Designing a minibinder for Legionella glutathione peroxidase

The target is glutathione peroxidase from Legionella: MNTKYHSIYEVPVEKMDGSQIDLKPYQNQVMLIVNVASRCGFTPQYAELEALQHDYKEKGFSVLGFPCNQFFHQEPGNHDEIKAFAESCYRVTFPLFAKIDVKGSNQAPLYEYLVKNVKKRPLKFVPWNFTKFLVDTQGNVLKQYLPMASFKKIRQEIESLLPHS

The starting binder is: MTAEDRLERAEAEEWVALPEKLAAAPRTREARVEVQRRHLEDLRRRNPEVYEALEESLRRAYREVSGDAEAARRLPLREVLYRGLFVR

Co-folded model of the target and the binder:
Amino acid sequence: MNTKYHSIYEVPVEKMDGSQIDLKPYQNQVMLIVNVASRCGFTPQYAELEALQHDYKEKGFSVLGFPCNQFFHQEPGNHDEIKAFAESCYRVTFPLFAKIDVKGSNQAPLYEYLVKNVKKRPLKFVPWNFTKFLVDTQGNVLKQYLPMASFKKIRQEIESLLPHS
Amino acid sequence: MTAEDRLERAEAEEWVALPEKLAAAPRTREARVEVQRRHLEDLRRRNPEVYEALEESLRRAYREVSGDAEAARRLPLREVLYRGLFVR
């Protein structure tokens, strides 16, 4: 097949309970899609991500978190352990999905789509935990952010994409 | 491609090379610190502009997540880098 998906909203994702959905529920929202881990030096970024969720959720924004164990095995837990850690240690309220591969032969369809379609990026792959992809309200994958990218800049770009008020 | 974009790409490529080197090294703190030290020393000699950009990005990221501006400024860069990759 020469194309798999015509928009990000058609891409299947798996919830932690094993059920499969697509991203149509996130139409008309700005999304920040992030691969996460519980045992990484960047794991405290859960707090920054939750702050973004809290500040912008009522304005049409969501963080979508995807646990991944591919970087030094820093996410070894099962879904219950991953969810409990994020909720108890960082009070995460944004959606966490099933643990996936973000690279390699078993790369999740969402990450294949993100890497292939992102308009601005320093790299053509996901290099580490807490790599972020910014998606606008029309499903365009605008930008890849590396783990050390400025949260001040990320916040400014989210605000520029949200409707005013 | 702008000069800023070229610098950002070079910065990213140098940063991502380090996890690959660490994967090939023994899993002790001593071996990891040495890999990081050698990589950073080599980068500073090869391309001081990219070294400085990477340093700024890493120290800023550490300040943002730790809330510790003094540590972000005073720690050796190899330690700032280590704390970004591994649990402290």

All structures and outcomes here are computed rather than measured, so any judgment about binding is a prediction.

What happens when the binder takes lysine in place of Glu8, glutamine in place of Ala12, glutamine in place of Val65 and lysine in place of Arg83? The calculation strongly disfavors the set, and the starting design remains the incumbent, the best so far. Ala12 had rested against target Pro122 and Leu123, and Val65 against target Pro44 and Gln45. Polar glutamines may suit these largely nonpolar spots poorly, but the variant cannot be placed reliably and no single change can be blamed.

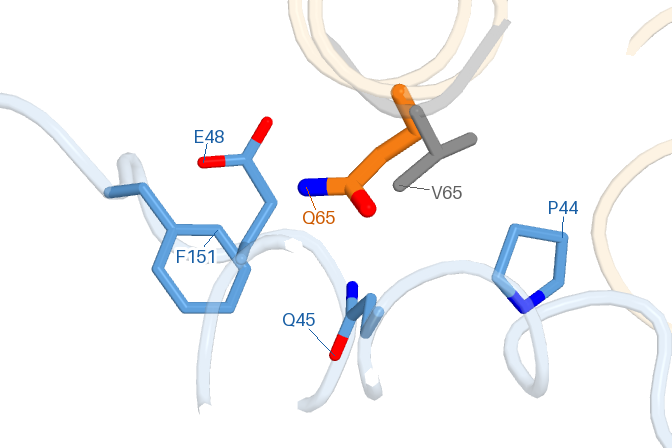
Glutamine in place of Val65, overlaid on the earlier pose near target Pro44, Gln45, Glu48 and Phe151, with the old side chain gray, the new one orange and target residues blue. These views use one predicted model apiece and draw its polar contacts as dashes; the description keeps to bonds found in a majority of the models.

How does asparagine in place of Ser57 fare on the binder's third helix? Its predicted effect is negative, and it is dropped. Both side chains lie against target Met148, so the contacts do not explain the loss.

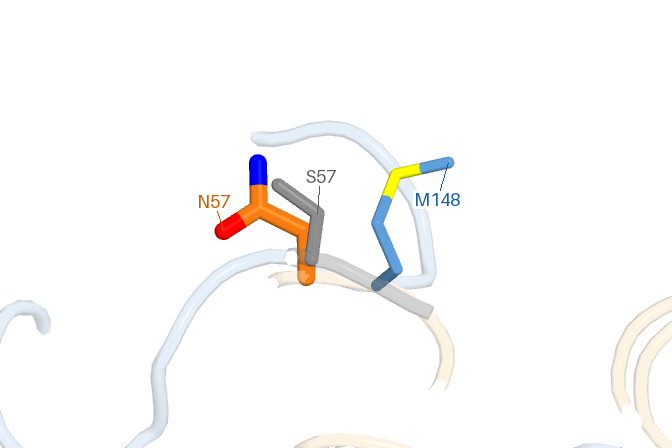
Asparagine in place of Ser57, beside target Met148.

What about the binder's tail, with phenylalanine in place of Gly84, valine in place of Leu85, histidine in place of Phe86 and tryptophan in place of Val87? This round is heavily disfavored. Position 84 trades its backbone hydrogen bond to target Phe42 for one to Gly41, Val85 loses target Trp128, and His86 only grazes target Phe72. Binder Trp15 also leaves target Pro127 and Pro147, suggesting that the disturbance spreads beyond the tail.

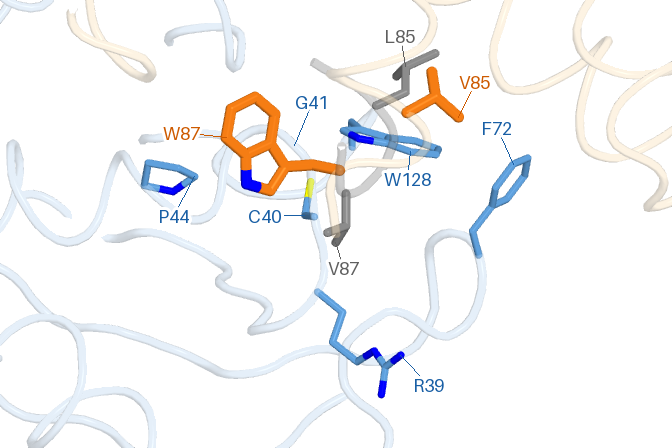
Valine in place of Leu85 and tryptophan in place of Val87, with target Arg39, Cys40, Gly41, Phe72 and Trp128.

What follows from isoleucine in place of Val16, tyrosine in place of Arg32, arginine in place of Glu64 and phenylalanine in place of Leu85? The predicted effect is strongly negative. The binder shifts, losing the hydrogen bonds from position 64 to the target's Phe151 backbone and from position 85 to target Gln74. Binder Trp15 and Leu58 both come away from target Met148, and Tyr32's closer contact with target Phe72 apparently cannot compensate.

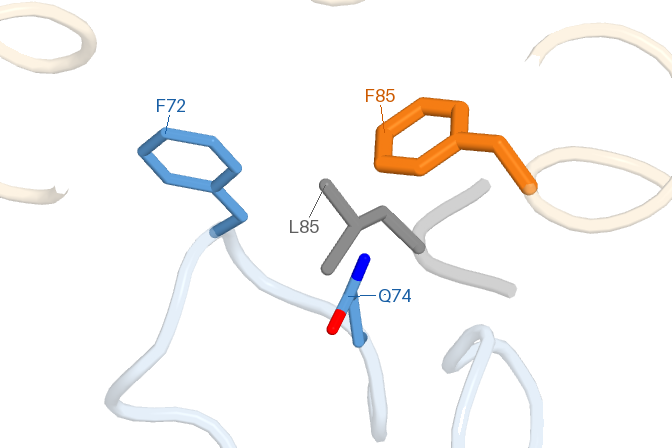
Phenylalanine in place of Leu85 near target Phe72 and Gln74, with the old binder overlaid on the new pose.

And phenylalanine in place of Leu85 alone? The calculation favors it, making this the new incumbent. Like leucine, it touches target Trp128 while its backbone bonds to target Gln74. An aromatic ring is a plausible partner for tryptophan, though the unchanged contacts do not establish a reason. A change from a losing set can evidently help by itself.

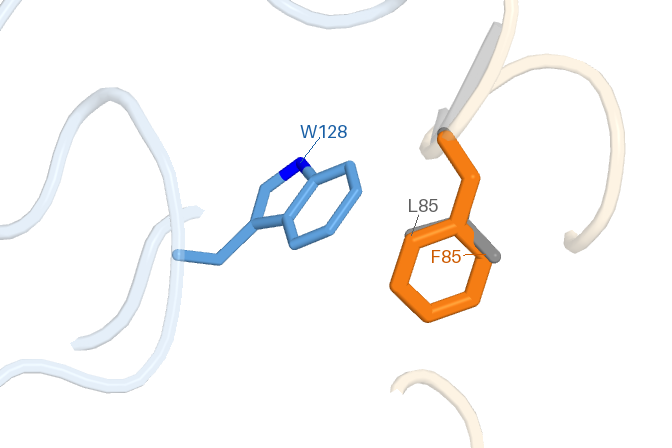
Phenylalanine in place of Leu85, beside target Trp128.

How does the incumbent respond to tyrosine in place of Ala23, tyrosine in place of Leu58, lysine in place of Glu64 and leucine in place of Arg83? The combination is sharply disfavored and set aside. The tyrosines keep the old partners, target Phe72 and Met148 respectively, but binder Leu22 loses Phe72. Lys64 gives up target Phe151 and only brushes Glu48. The larger rings may crowd sites that were already filled.

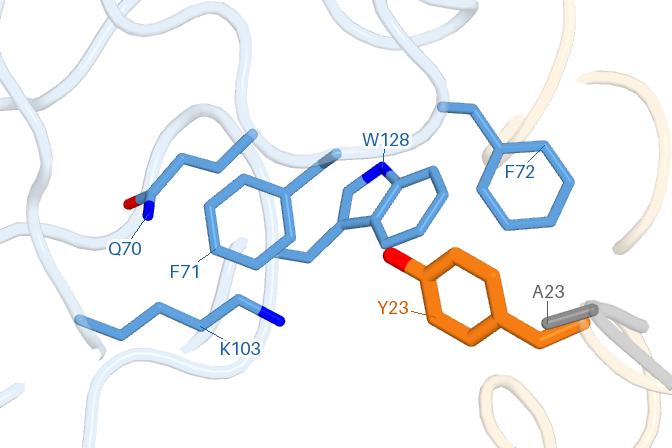
Tyrosine in place of Ala23, among target Phe71, Phe72, Lys103 and Trp128.

What comes of tryptophan in place of Arg9, leucine in place of Ala12, valine in place of Leu22 and isoleucine in place of Ala61? The predicted effect is very negative. No dependable pose emerges, so only the old contacts offer clues. Ala12 sat against target Pro122 and Leu123, and Ala61 against target Met148. Where a methyl group already reaches the target, a longer side chain may push the helix away.

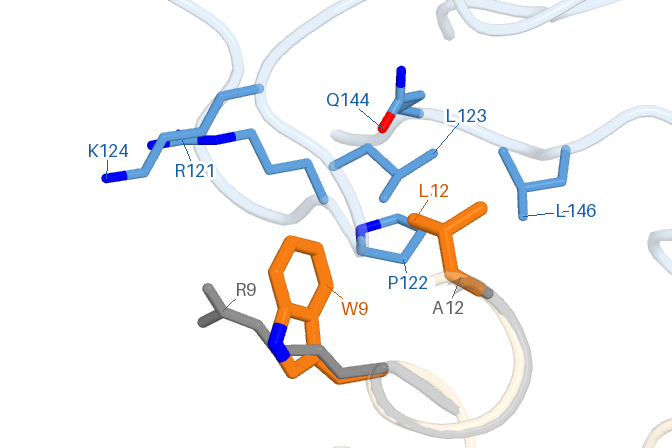
Leucine in place of Ala12 and tryptophan in place of Arg9, overlaid on the earlier pose near target Arg121, Pro122, Leu123 and Leu146.

What does leucine in place of Pro19 do in the binder's first helix? The calculation is essentially indifferent, and the incumbent stays. Leucine offers target Trp128 a nonpolar surface, as proline did, while binder Leu22 loses target Phe72. Leucine usually suits a helix better, but no net benefit appears here.

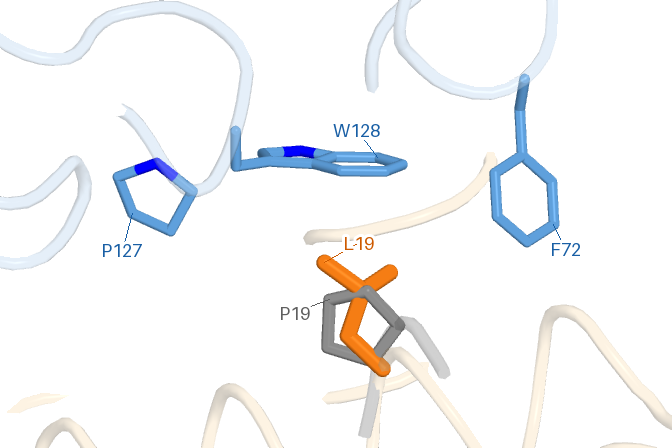
Leucine in place of Pro19, with target Phe72, Pro127 and Trp128.

How about arginine in place of Glu8? This single change is strongly disfavored, and the model can no longer settle on a pose. Glu8 had made only light contact with target Pro122 and Lys143. Reversing its charge beside a lysine probably introduces repulsion, a reading that also fits the earlier set containing Lys8.

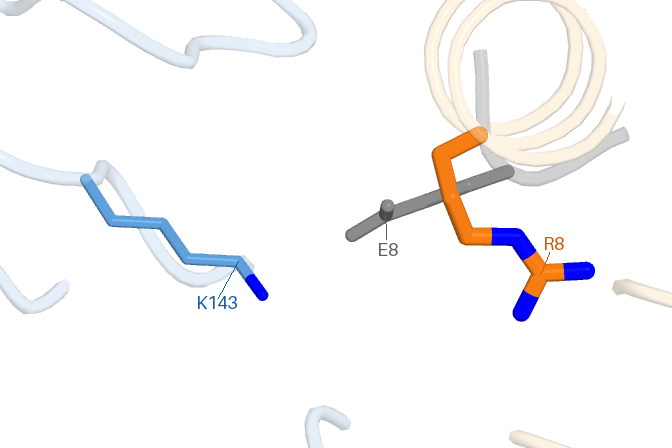
Arginine in place of Glu8, near target Lys143.

Where do tyrosine in place of Asp5, tryptophan in place of Val16, glutamine in place of Arg60 and tyrosine in place of Gly84 lead? Their joint predicted effect is large and negative. The binder adopts a different pose, with Tyr84 at target Met148, away from the Gly41 region, and Gln60 without the old contact to target Ser150. Val16 had nestled among target Leu123, Phe125 and Pro127, where tryptophan may be too big.

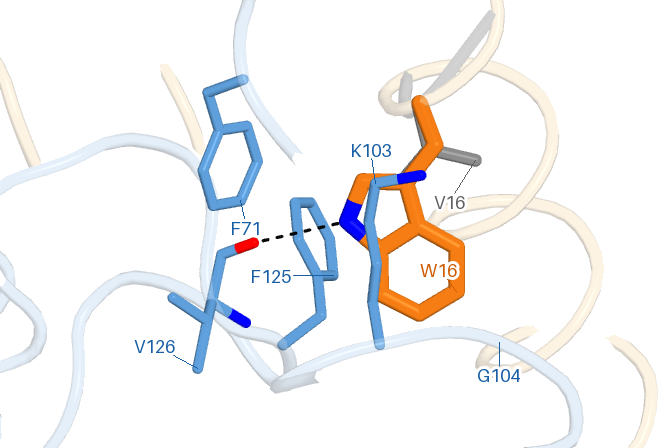
Tryptophan in place of Val16 near target Lys103, Phe125 and Val126, with the old binder overlaid on the new pose.

What is the result of proline in place of Ala3, phenylalanine in place of Trp15, alanine in place of Leu81 and leucine in place of Gly84? The predicted effect is positive, and all four changes enter the incumbent. Phe15 keeps target Pro147 and Met148 while exchanging Pro127 and Trp128 for Phe42. Where glycine only skimmed the surface, Leu84 leans on target Phe42 and bonds backbone to backbone with Gly41 and Phe42. Positions 3 and 81 make no lasting contact. Better coverage of Phe42 is a plausible explanation, although no change is tested separately.

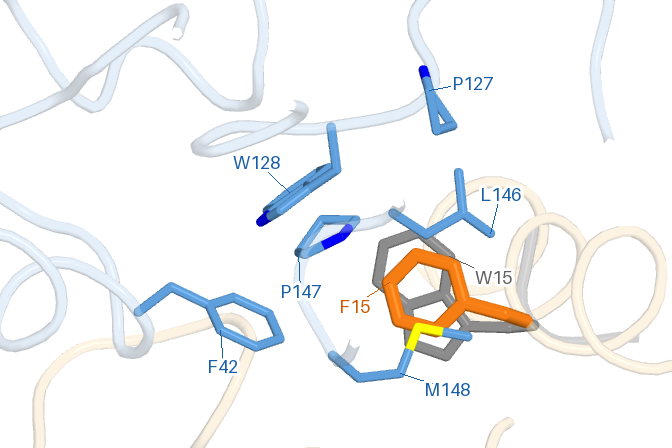
Phenylalanine in place of Trp15, among target Phe42, Pro127, Trp128, Pro147 and Met148.

What happens with leucine in place of Pro19, asparagine in place of Ser57, aspartate in place of Tyr82 and leucine in place of Phe85? The calculation favors the set, which is carried forward whole. Leu19 now reaches target Pro127 as well as Trp128, binder Phe15 gains Trp128, and binder Arg27 meets target Phe72 as Leu22 leaves it. Positions 57 and 85 keep their partners, and Asp82 has no steady one. Earlier, Leu19 alone was neutral, Asn57 was disfavored and Phe85 beat leucine, so either context matters or Asp82 helps indirectly.

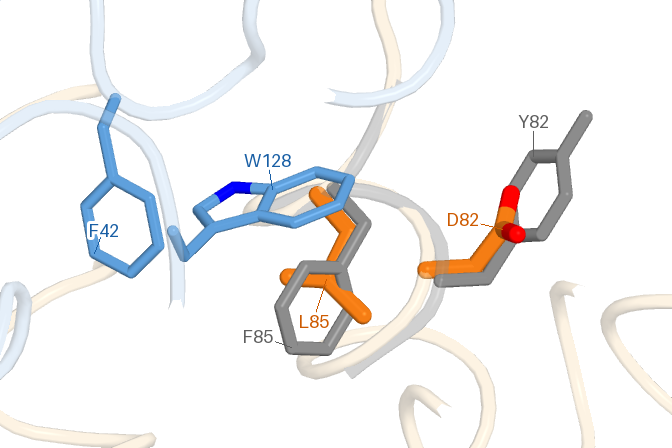
Leucine in place of Phe85 and aspartate in place of Tyr82, with target Phe42 and Trp128.

How does valine in place of Leu54 compare? The predicted effect is negligible, and it is not adopted. The shorter side chain loses a faint contact with target Met148, from which binder Asn57 and Leu58 also withdraw. New contacts of binder Phe15 with target Pro127 and binder Val65 with target Phe42 may balance this.

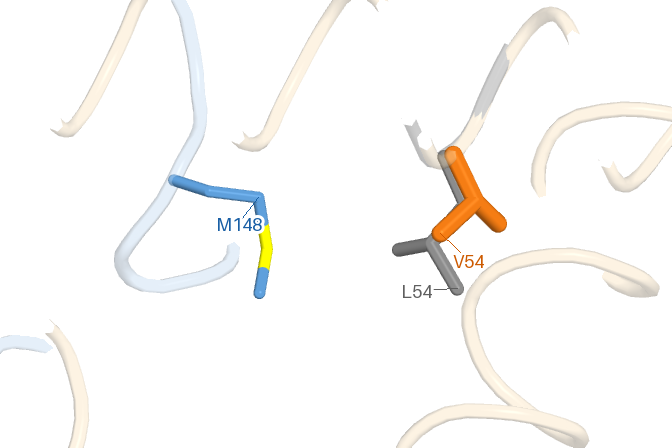
Valine in place of Leu54, near target Met148.

What about phenylalanine in place of Arg9, methionine in place of Ala12, lysine in place of Arg60 and isoleucine in place of Leu84? These changes are strongly disfavored together. Arg9 had hydrogen-bonded to the backbone of target Arg121, and Arg60 to that of target Met148, and neither replacement does so. Ile84 loses the backbone bond to target Gly41, and Met12 loses target Leu123. Even lysine for arginine may be costly when the side chain's reach and hydrogen bonding matter as well as its charge.

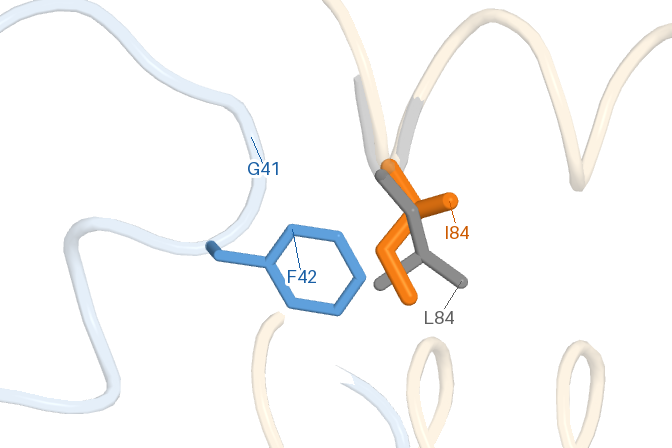
Isoleucine in place of Leu84, beside target Gly41 and Phe42.

How do glutamate in place of Arg9, histidine in place of Leu19, valine in place of Ala61 and tryptophan in place of Phe86 perform? The calculation weighs heavily against them. Glu9 removes a positive charge near target Arg121, which might seem helpful, but it also forfeits the hydrogen bond there. His19 loses target Pro127 and Trp86 loses target Trp128. Val61 adds target Phe42, yet binder Leu84 loses its backbone bond to that residue. The cost may be spread over several sites.

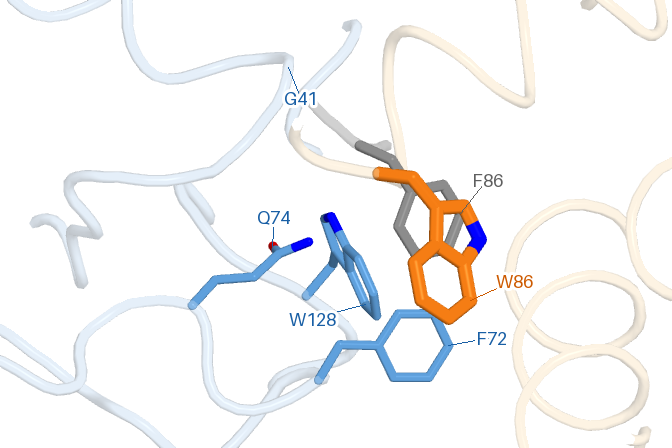
Tryptophan in place of Phe86, with target Gly41, Phe72, Gln74 and Trp128.

What follows from tyrosine in place of Asp5, leucine in place of Ala12, leucine in place of Phe15 and lysine in place of Ala23? The predicted effect is markedly negative. Tyr5 bonds to the target's Arg121 backbone but sacrifices a salt bridge with Lys120. Leu15 loses target Trp128 and Pro147 and scarcely reaches Met148, while Lys23 brings positive charge close to target Lys103. Any of these could outweigh Leu12's added contact with target Pro127.

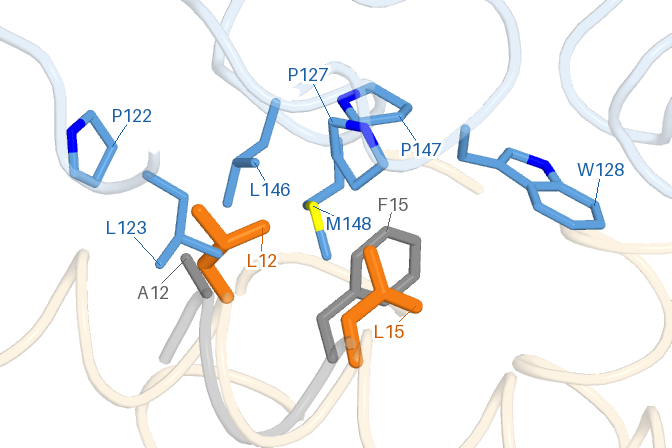
Leucine in place of Ala12 and leucine in place of Phe15, with target Pro122, Leu123, Trp128, Pro147 and Met148.

What comes of lysine in place of Glu11, tryptophan in place of Arg27, methionine in place of Leu54 and arginine in place of Leu84? The round is disfavored by a wide margin. Trp27 adds target His73, and Arg84 still bonds to target Gly41 and Phe42. However, binder positions 11, 54 and 58 all lose target Met148, and Glu8 and Arg9 lose target Pro122. Loosening at both patches may account for the decline.

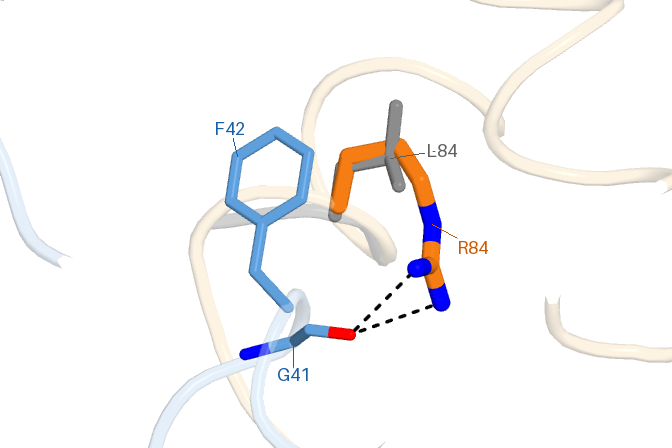
Arginine in place of Leu84, beside target Gly41 and Phe42.

And alanine in place of Val87, in the binder's tail? The calculation finds little difference, so valine stays. Alanine still touches target Arg39 and Cys40, suggesting that a small side chain is enough here.

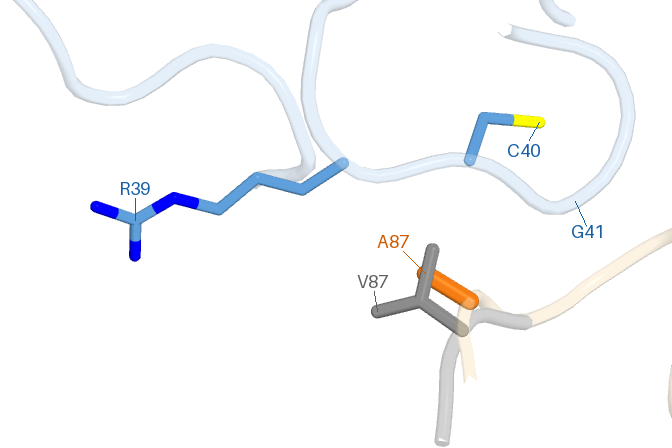
Alanine in place of Val87, with target Arg39, Cys40 and Gly41.

The best design overall is the incumbent that introduced Asp82: MTPEDRLERAEAEEFVALLEKLAAAPRTREARVEVQRRHLEDLRRRNPEVYEALEENLRRAYREVSGDAEAARRLPLREVADRLLFVR

It carries Pro3, Phe15, Leu19, Asn57, Ala81, Asp82 and Leu84, with position 85 back to leucine. The calculation greatly favors it over the start and predicts its interface with confidence.

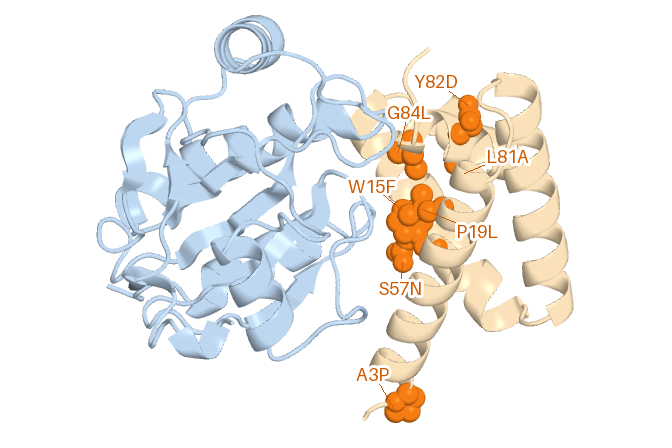
The whole final complex, with the target pale blue, the binder pale orange and side chains that differ from the start as orange spheres.

The predictions favor a binder that covers the target's exposed nonpolar residues with closely fitted side chains. On the first helix, that means small Ala12 and Val16 around target Leu123, an aromatic residue at 15 against target Pro147 and Met148, and nonpolar Leu19 at target Trp128. On the third, Leu58 and Ala61 cover Met148. In the tail, Leu84 meets target Phe42, leucine or phenylalanine at 85 meets Trp128, and Phe86 spans Phe72 and Trp128, while valine or alanine serves at 87.

The favored polar contacts are the backbone bonds from binder 84 and 85 to target Gly41, Phe42 and Gln74, the bonds from binder Arg9 and Arg60 to the target backbone, and the acidic binder residues Asp5 and Glu8 near target Lys120 and Lys143. The clearest thing to avoid is positive charge at binder position 8. Extra bulk at 12, 16 or 61 and loss of either arginine also look unfavorable, though that evidence comes only from grouped changes.